Designing an antibody Fv against a YjbQ family protein

The target is a YjbQ family protein from Thermoprotei: MRILKQEDFFIVTHGPTKLFDITERVAEIAKDIDIGLVNVFSKGSTGGLVVLPRDSNTIENYEKDLWKLIPIYGWRHPGNAYAHLRSSLIGTSINVIVEKGKLLLPPRNGIFFLENQFTNARRRHILVTIIVE

The starting Fv, numbered sequentially along each chain, is: VH: DVQLQESGPSLVKPSQTLSLTCSVTGDSITNDDWSWIRKFPGNRLEYMGYVDDEGEAEYNPSLKSRISITRDTSKNQYYLDLNSVTTEDTATYYCANIALDYWGQGTLVTVSA VL: DIVLTQSPATLSVTPGNSVSLSCRASQSVFNDLHWYQQKSHESPRLLIKAASERASGIPSRFSGSGSGTDFTLSINSVETEDFGMYFCQQFVSKLTTFGGGTKLEIK

In silico complex, binder last:
Amino acid sequence: MRILKQEDFFIVTHGPTKLFDITERVAEIAKDIDIGLVNVFSKGSTGGLVVLPRDSNTIENYEKDLWKLIPIYGWRHPGNAYAHLRSSLIGTSINVIVEKGKLLLPPRNGIFFLENQFTNARRRHILVTIIVE
Amino acid sequence: DVQLQESGPSLVKPSQTLSLTCSVTGDSITNDDWSWIRKFPGNRLEYMGYVDDEGEAEYNPSLKSRISITRDTSKNQYYLDLNSVTTEDTATYYCANIALDYWGQGTLVTVSA
Amino acid sequence: DIVLTQSPATLSVTPGNSVSLSCRASQSVFNDLHWYQQKSHESPRLLIKAASERASGIPSRFSGSGSGTDFTLSINSVETEDFGMYFCQQFVSKLTTFGGGTKLEIK
């Protein structure tokens, strides 16, 4: 196995609990790959990566429902503990297969960055590494 | 509301360091990332770099050997230092947040002997 | 490095007429393309974010369209306060870049 390509990109986010669709950015990096493993890595411990249906209603419901699962309060470490806990449970890295230049995602699904931090604006660094045989 | 104000000298001699301050009011600077932008004569905008919520900076490669962007959270201020200036550094300098939706008024800095 | 090329460099218009300003990116910026207005002796003001969303307080005569590499700012029925510089900008690259600008001036 070898790293064929490693590229990065940036997004400006706001939070908390907002999803940012990065599917096309990842797909552009992977478009010329016949078969490989695409690792997507979010640099930082207060954001996460998820695969979800891309329709706006699903995204809106996910954003609201995440507060039920990991609320802002009630944690032993005050401050932004909720953001680190969400990021730890969800994960800051995902793997997606590319085949014939297409990401093998469930139908109508995309790759999303989840901003867990209370912030007016943040610049987030996303690394994409493609590994081939 | 967030307000930004640049301060510093309006005239700097060649080979000296240009030092500017941005004072932020209406929010803590820890809640955003903060930029410096300059506008040359002839209306060209150049993004110079930013400092993040952890105090780490990223710089335009064309300036990387000469530029420093830092912050002081206790004063709610961030700073630009540009070393070894020439007349080509004459510009209006702006501070702004990372999303570029809040801008200072700008300060004209002229570099001449 | 993502280059944004604006055209035309200067656009002369009689107030009341409509205009379109172009911004082309050297590679896809998806919908991450933003428009700014800068009048003489003022700071840049955000007009349009994410290709098509008007910023708060921006009159409806301003609209944006496009995706990928080709973007347009439209001003319907130009008013005298609209004259000045217009810049496009993107957040996709490690450091943001601006277009070279279009000067909108009275004919």

All structures and effects on binding described here come from computational prediction, not from laboratory measurement.

The first mutant, light-chain p.Lys94Asp, is predicted to weaken binding. In the starting design, this CDR-L3 lysine rests against target Phe10, and its backbone hydrogen-bonds to target Arg123. The mutant cannot be placed reliably, but aspartate reverses the charge and lacks the long hydrocarbon stretch that suits an aromatic neighbor. The starting design remains the incumbent, the best so far.

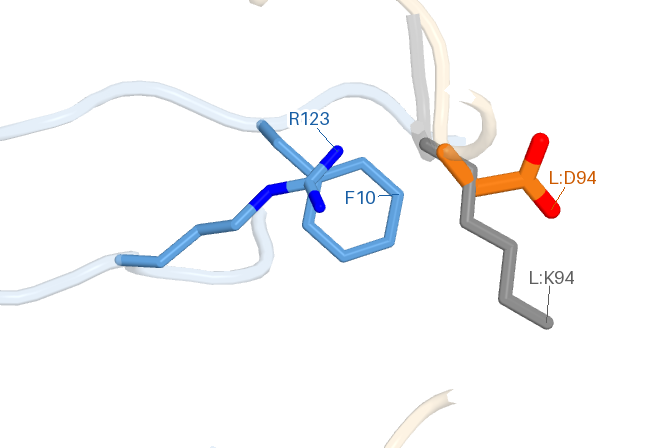
Light-chain p.Lys94Asp near target Phe10 and Arg123, with the old side chain in gray, the new one in orange and target residues in blue. The close-ups each come from a single predicted structure, whose polar contacts are dashed; the text counts only contacts that most of the models share.

With light-chain p.Lys94Arg, predicted affinity is much higher. Arginine keeps both of lysine's contacts and adds a salt bridge to target Asp8. That pairing probably explains the gain, and the same acidic neighbor could have repelled aspartate. This mutant becomes the incumbent.

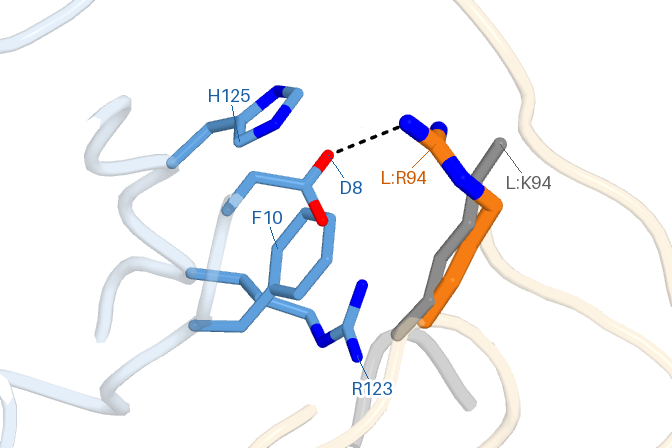
Light-chain p.Lys94Arg with target Asp8, Phe10, Arg123 and His125.

The next mutant combines heavy-chain p.Asn31Trp and p.Ile98Trp with light-chain p.Phe91Leu and p.Ser93Asp, and the calculation strongly disfavors it. In the incumbent, heavy-chain Asn31 hydrogen-bonds through its backbone to target Thr119 and Asn120, while heavy-chain Ile98 lies against target Ala121, Arg122 and Arg123. Light-chain Phe91 contacts target Val12, and the backbone of light-chain Ser93 bonds to target Arg123. No dependable arrangement emerges for the mutant. Two bulky tryptophans may crowd the site, but no single substitution can be blamed, and all four are dropped.

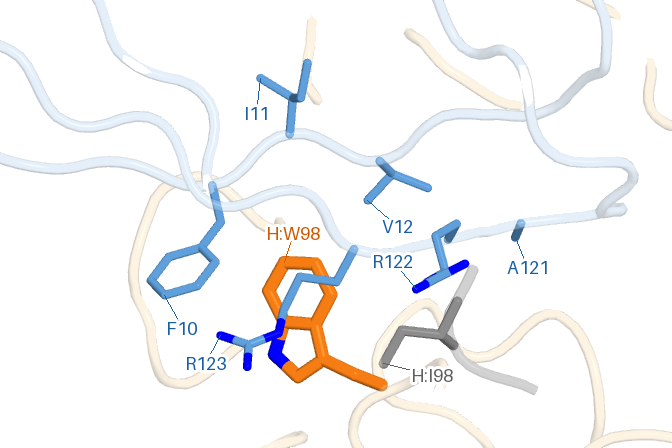
Heavy-chain p.Ile98Trp with target Phe10, Ile11, Val12, Ala121, Arg122 and Arg123.

Light-chain p.Phe91Gly is computed to be unfavorable. Removing this CDR-L3 ring gives up the hydrophobic contact with target Val12, while glycine makes a backbone hydrogen bond to target Arg123. In this setting the bond apparently does not repay the lost packing, and the incumbent stands.

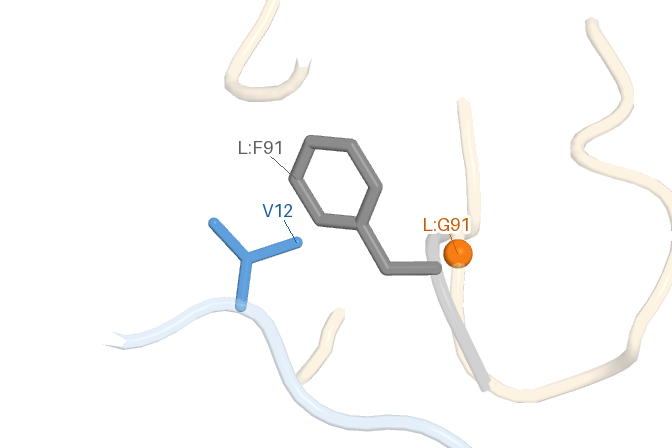
Light-chain p.Phe91Gly beside target Val12.

In CDR-L1, light-chain p.Asp32Gln is predicted to weaken binding sharply. The aspartate forms a salt bridge with Arg25, on a target helix. Glutamine is longer and neutral, so losing the charge pair is a likely cause, although the mutant's own contacts are uncertain. Aspartate stays.

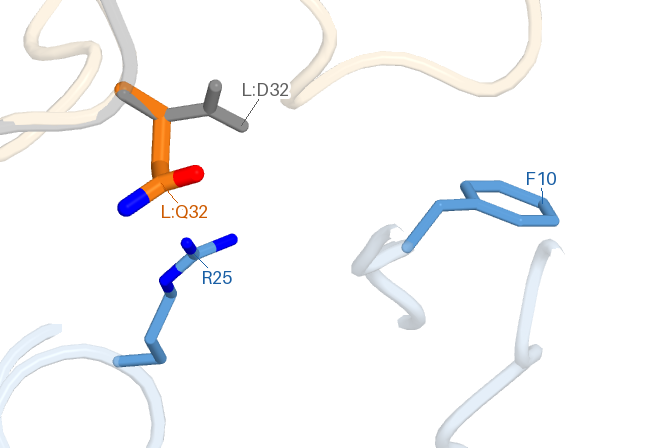
Light-chain p.Asp32Gln, overlaid on the earlier design's pose, with target Phe10 and Arg25.

With light-chain p.Phe30Leu, the modelled interface deteriorates severely. This CDR-L1 phenylalanine lies across Glu24, Arg25 and Glu28 of the same target helix. Charged residues have hydrocarbon stems that a flat ring can cover, and leucine's shape may fit them poorly, but the mutant's structure is too uncertain to tell. The substitution is discarded.

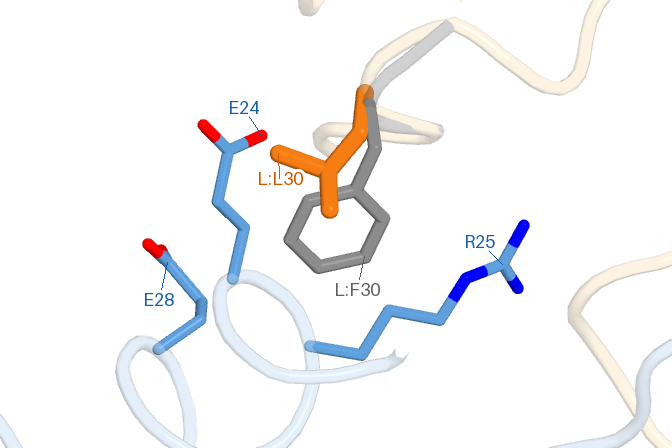
Light-chain p.Phe30Leu with target Glu24, Arg25 and Glu28.

Light-chain p.Ser93Thr, in CDR-L3, is strongly disfavored by the calculation. Both residues make a backbone hydrogen bond to target Arg123, so the contacts do not explain the result. Threonine's extra methyl group might strain the loop. The incumbent keeps serine.

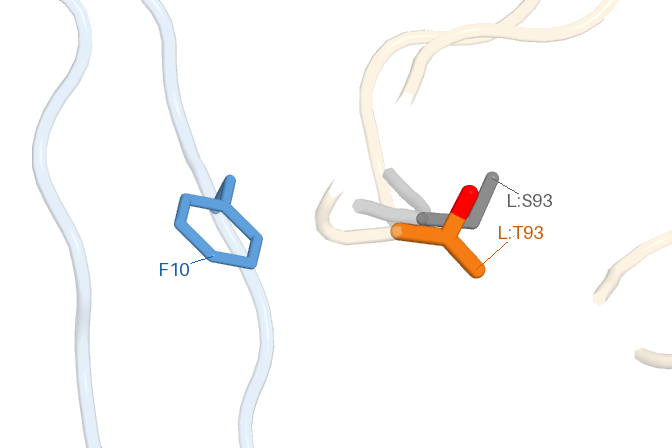
Light-chain p.Ser93Thr near target Phe10.

The next mutant combines light-chain p.Phe30Val, p.Phe91Gly, p.Val92Ile and p.Thr96Pro, and the modelled interface improves. In CDR-L1, Val30 still meets target Glu24 and Arg25, while light-chain Ser28 takes over the contact with target Glu28. In CDR-L3, Gly91 again trades target Val12 for a backbone bond to target Arg123, but now heavy-chain Ile98 reaches Val12. Light-chain Ile92 retains the backbone pairing with target Phe10 and adds packing against target Phe9 and Arg25. Light-chain Pro96 settles against target Arg123, which threonine only grazed.

Glycine was unfavorable alone, so its new surroundings may compensate for the missing ring, though this comparison cannot apportion credit. All four substitutions enter the incumbent.

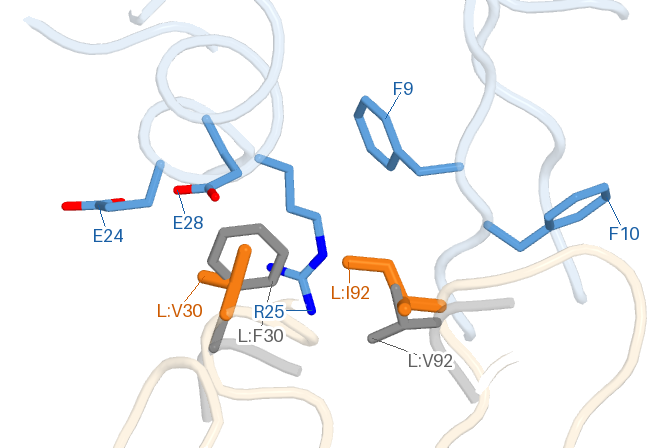
Light-chain p.Phe30Val and p.Val92Ile with target Phe9, Phe10, Glu24, Arg25 and Glu28.

Heavy-chain p.Tyr50Phe lowers predicted affinity. The CDR-H2 ring sits against target Arg123 with or without its hydroxyl. Elsewhere, however, heavy-chain Ile98 loses target Val12, and light-chain Asp32 loses its salt bridge to target Arg25. The hydroxyl may therefore help set how the Fv sits on the target. Tyrosine is retained.

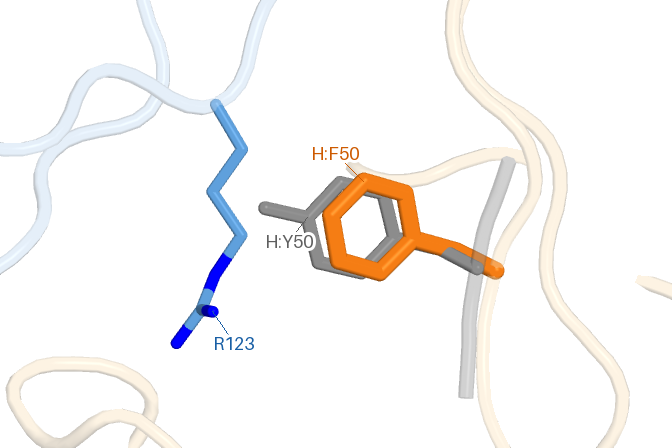
Heavy-chain p.Tyr50Phe beside target Arg123.

Heavy-chain p.Ile98Gln is computed to be highly unfavorable. This CDR-H3 isoleucine spans two target strands, touching Val12 on one and Ala121, Arg122 and Arg123 on the other. The prediction finds no trustworthy placement with glutamine, whose polar amide is plausibly a poor match for valine, alanine and arginine stems. The incumbent is unchanged.

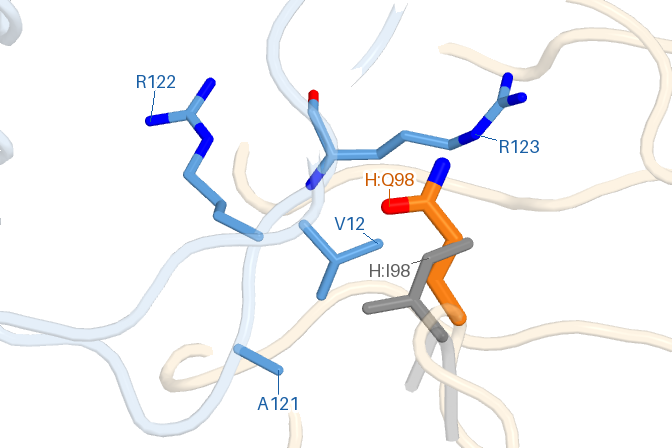
Heavy-chain p.Ile98Gln, overlaid on the earlier design's pose, with target Val12, Ala121, Arg122 and Arg123.

For heavy-chain p.Asp33Tyr, predicted affinity is far lower. The CDR-H1 aspartate pairs its backbone with that of target Ala121, leans on target Arg122 and hydrogen-bonds through its side chain to the backbone of target Arg123. How the mutant would dock is unclear, but a large ring probably cannot reproduce that short-range bond. It is not carried forward.

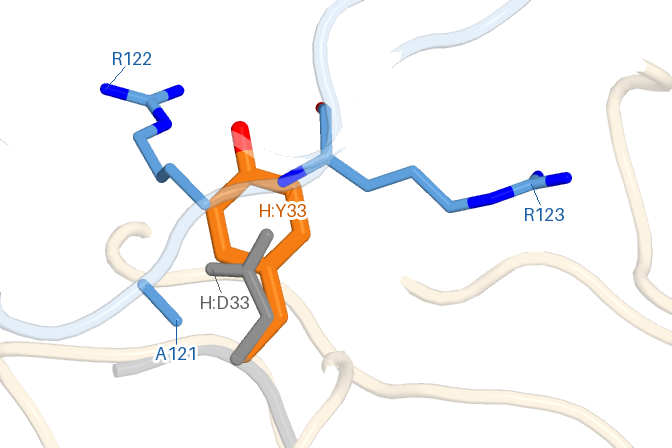
Heavy-chain p.Asp33Tyr, overlaid on the earlier design's pose, with target Ala121, Arg122 and Arg123.

Light-chain p.Asn31Glu is predicted to weaken binding. The CDR-L1 asparagine hydrogen-bonds to target Arg25. Despite its complementary charge, glutamate only brushes that arginine, and the salt bridge from light-chain Asp32 disappears, as does the contact between heavy-chain Ile98 and target Arg122. Adjacent acids may repel each other, or the longer side chain may simply not fit. Asparagine remains.

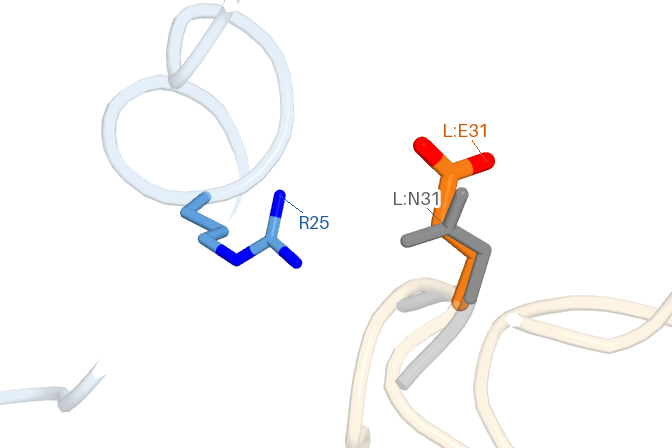
Light-chain p.Asn31Glu beside target Arg25.

Light-chain p.Gly91Phe restores the starting residue, and the modelled interface deteriorates. Phenylalanine regains target Val12 and keeps the backbone bond to target Arg123, so the contacts offer no clear cause. The preference here has reversed since the earlier glycine mutant, perhaps because the altered loops leave less room for a ring. Glycine stays in the incumbent.

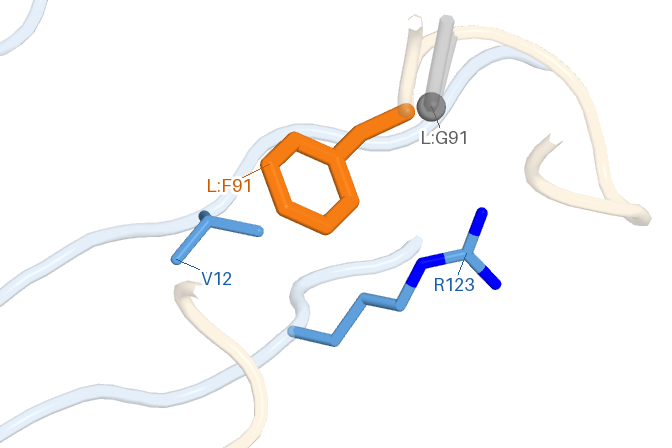
Light-chain p.Gly91Phe with target Val12 and Arg123.

Heavy-chain p.Asp32Ser is favored by the calculation. The CDR-H1 aspartate presses against target Ala121, whereas serine only skims target Thr119, Asn120 and Ala121. No new bond accounts for the gain, but a small neutral residue may avoid the cost of partly burying a charge. This mutant becomes the incumbent.

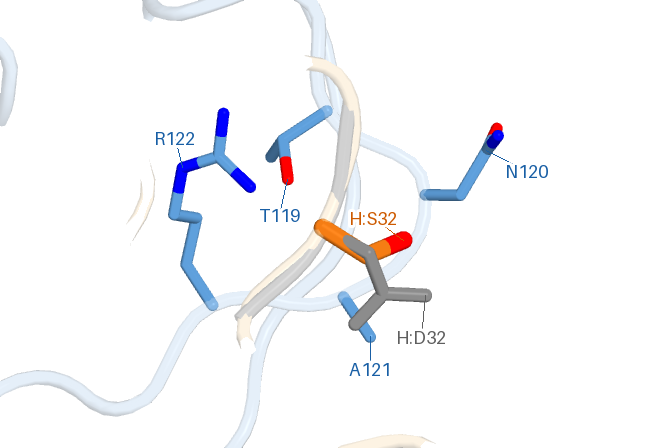
Heavy-chain p.Asp32Ser with target Thr119, Asn120, Ala121 and Arg122.

That incumbent is the best design overall, with a confidently modelled interface and much higher predicted affinity than the start. It carries heavy-chain p.Asp32Ser and light-chain p.Phe30Val, p.Phe91Gly, p.Val92Ile, p.Lys94Arg and p.Thr96Pro.

Its sequence is: VH: DVQLQESGPSLVKPSQTLSLTCSVTGDSITNSDWSWIRKFPGNRLEYMGYVDDEGEAEYNPSLKSRISITRDTSKNQYYLDLNSVTTEDTATYYCANIALDYWGQGTLVTVSA VL: DIVLTQSPATLSVTPGNSVSLSCRASQSVVNDLHWYQQKSHESPRLLIKAASERASGIPSRFSGSGSGTDFTLSINSVETEDFGMYFCQQGISRLPTFGGGTKLEIK

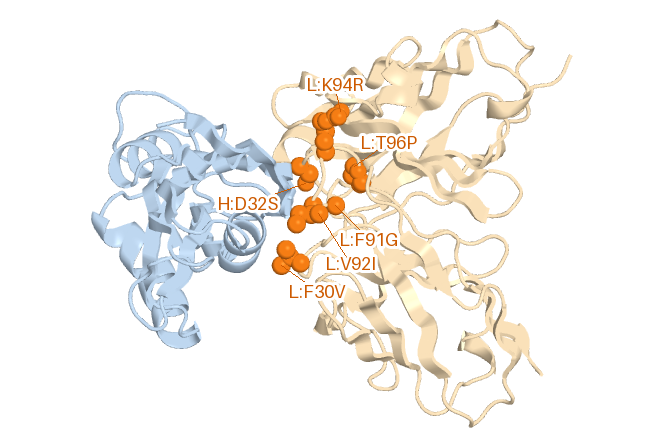
The final complex, with the target in pale blue, the binder in pale orange and side chains that differ from the start as orange spheres.

The predictions favor a binder that engages three patches of this target. Along target Phe118 to Arg123, they favor a short hydrogen-bond acceptor at heavy-chain Asp33, a branched hydrophobic side chain at heavy-chain Ile98, a hydroxyl-bearing ring at heavy-chain Tyr50 and a small neutral residue at heavy-chain Ser32. Heavy-chain Asp27, Asn31 and Asp53 add polar contacts, though none is tested alone. At target Asp8 to Phe10, the preference is for a long, positive side chain at light-chain Arg94, with light-chain Ile92 supplying backbone pairing. At the target helix, Arg25 is best served by a neutral amide beside an acid, light-chain Asn31 and Asp32.

Light-chain Val30, Gly91, Ile92 and Pro96 are favored as a set, and glycine beats phenylalanine only in that company. On the heavy chain, the calculations argue against a bulky ring at 33, a polar amide at 98 and losing the hydroxyl at 50. On the light chain, they disfavor an acid at 31 or 94, removing the charge at 32, and even the mild-looking changes to leucine at 30 and threonine at 93.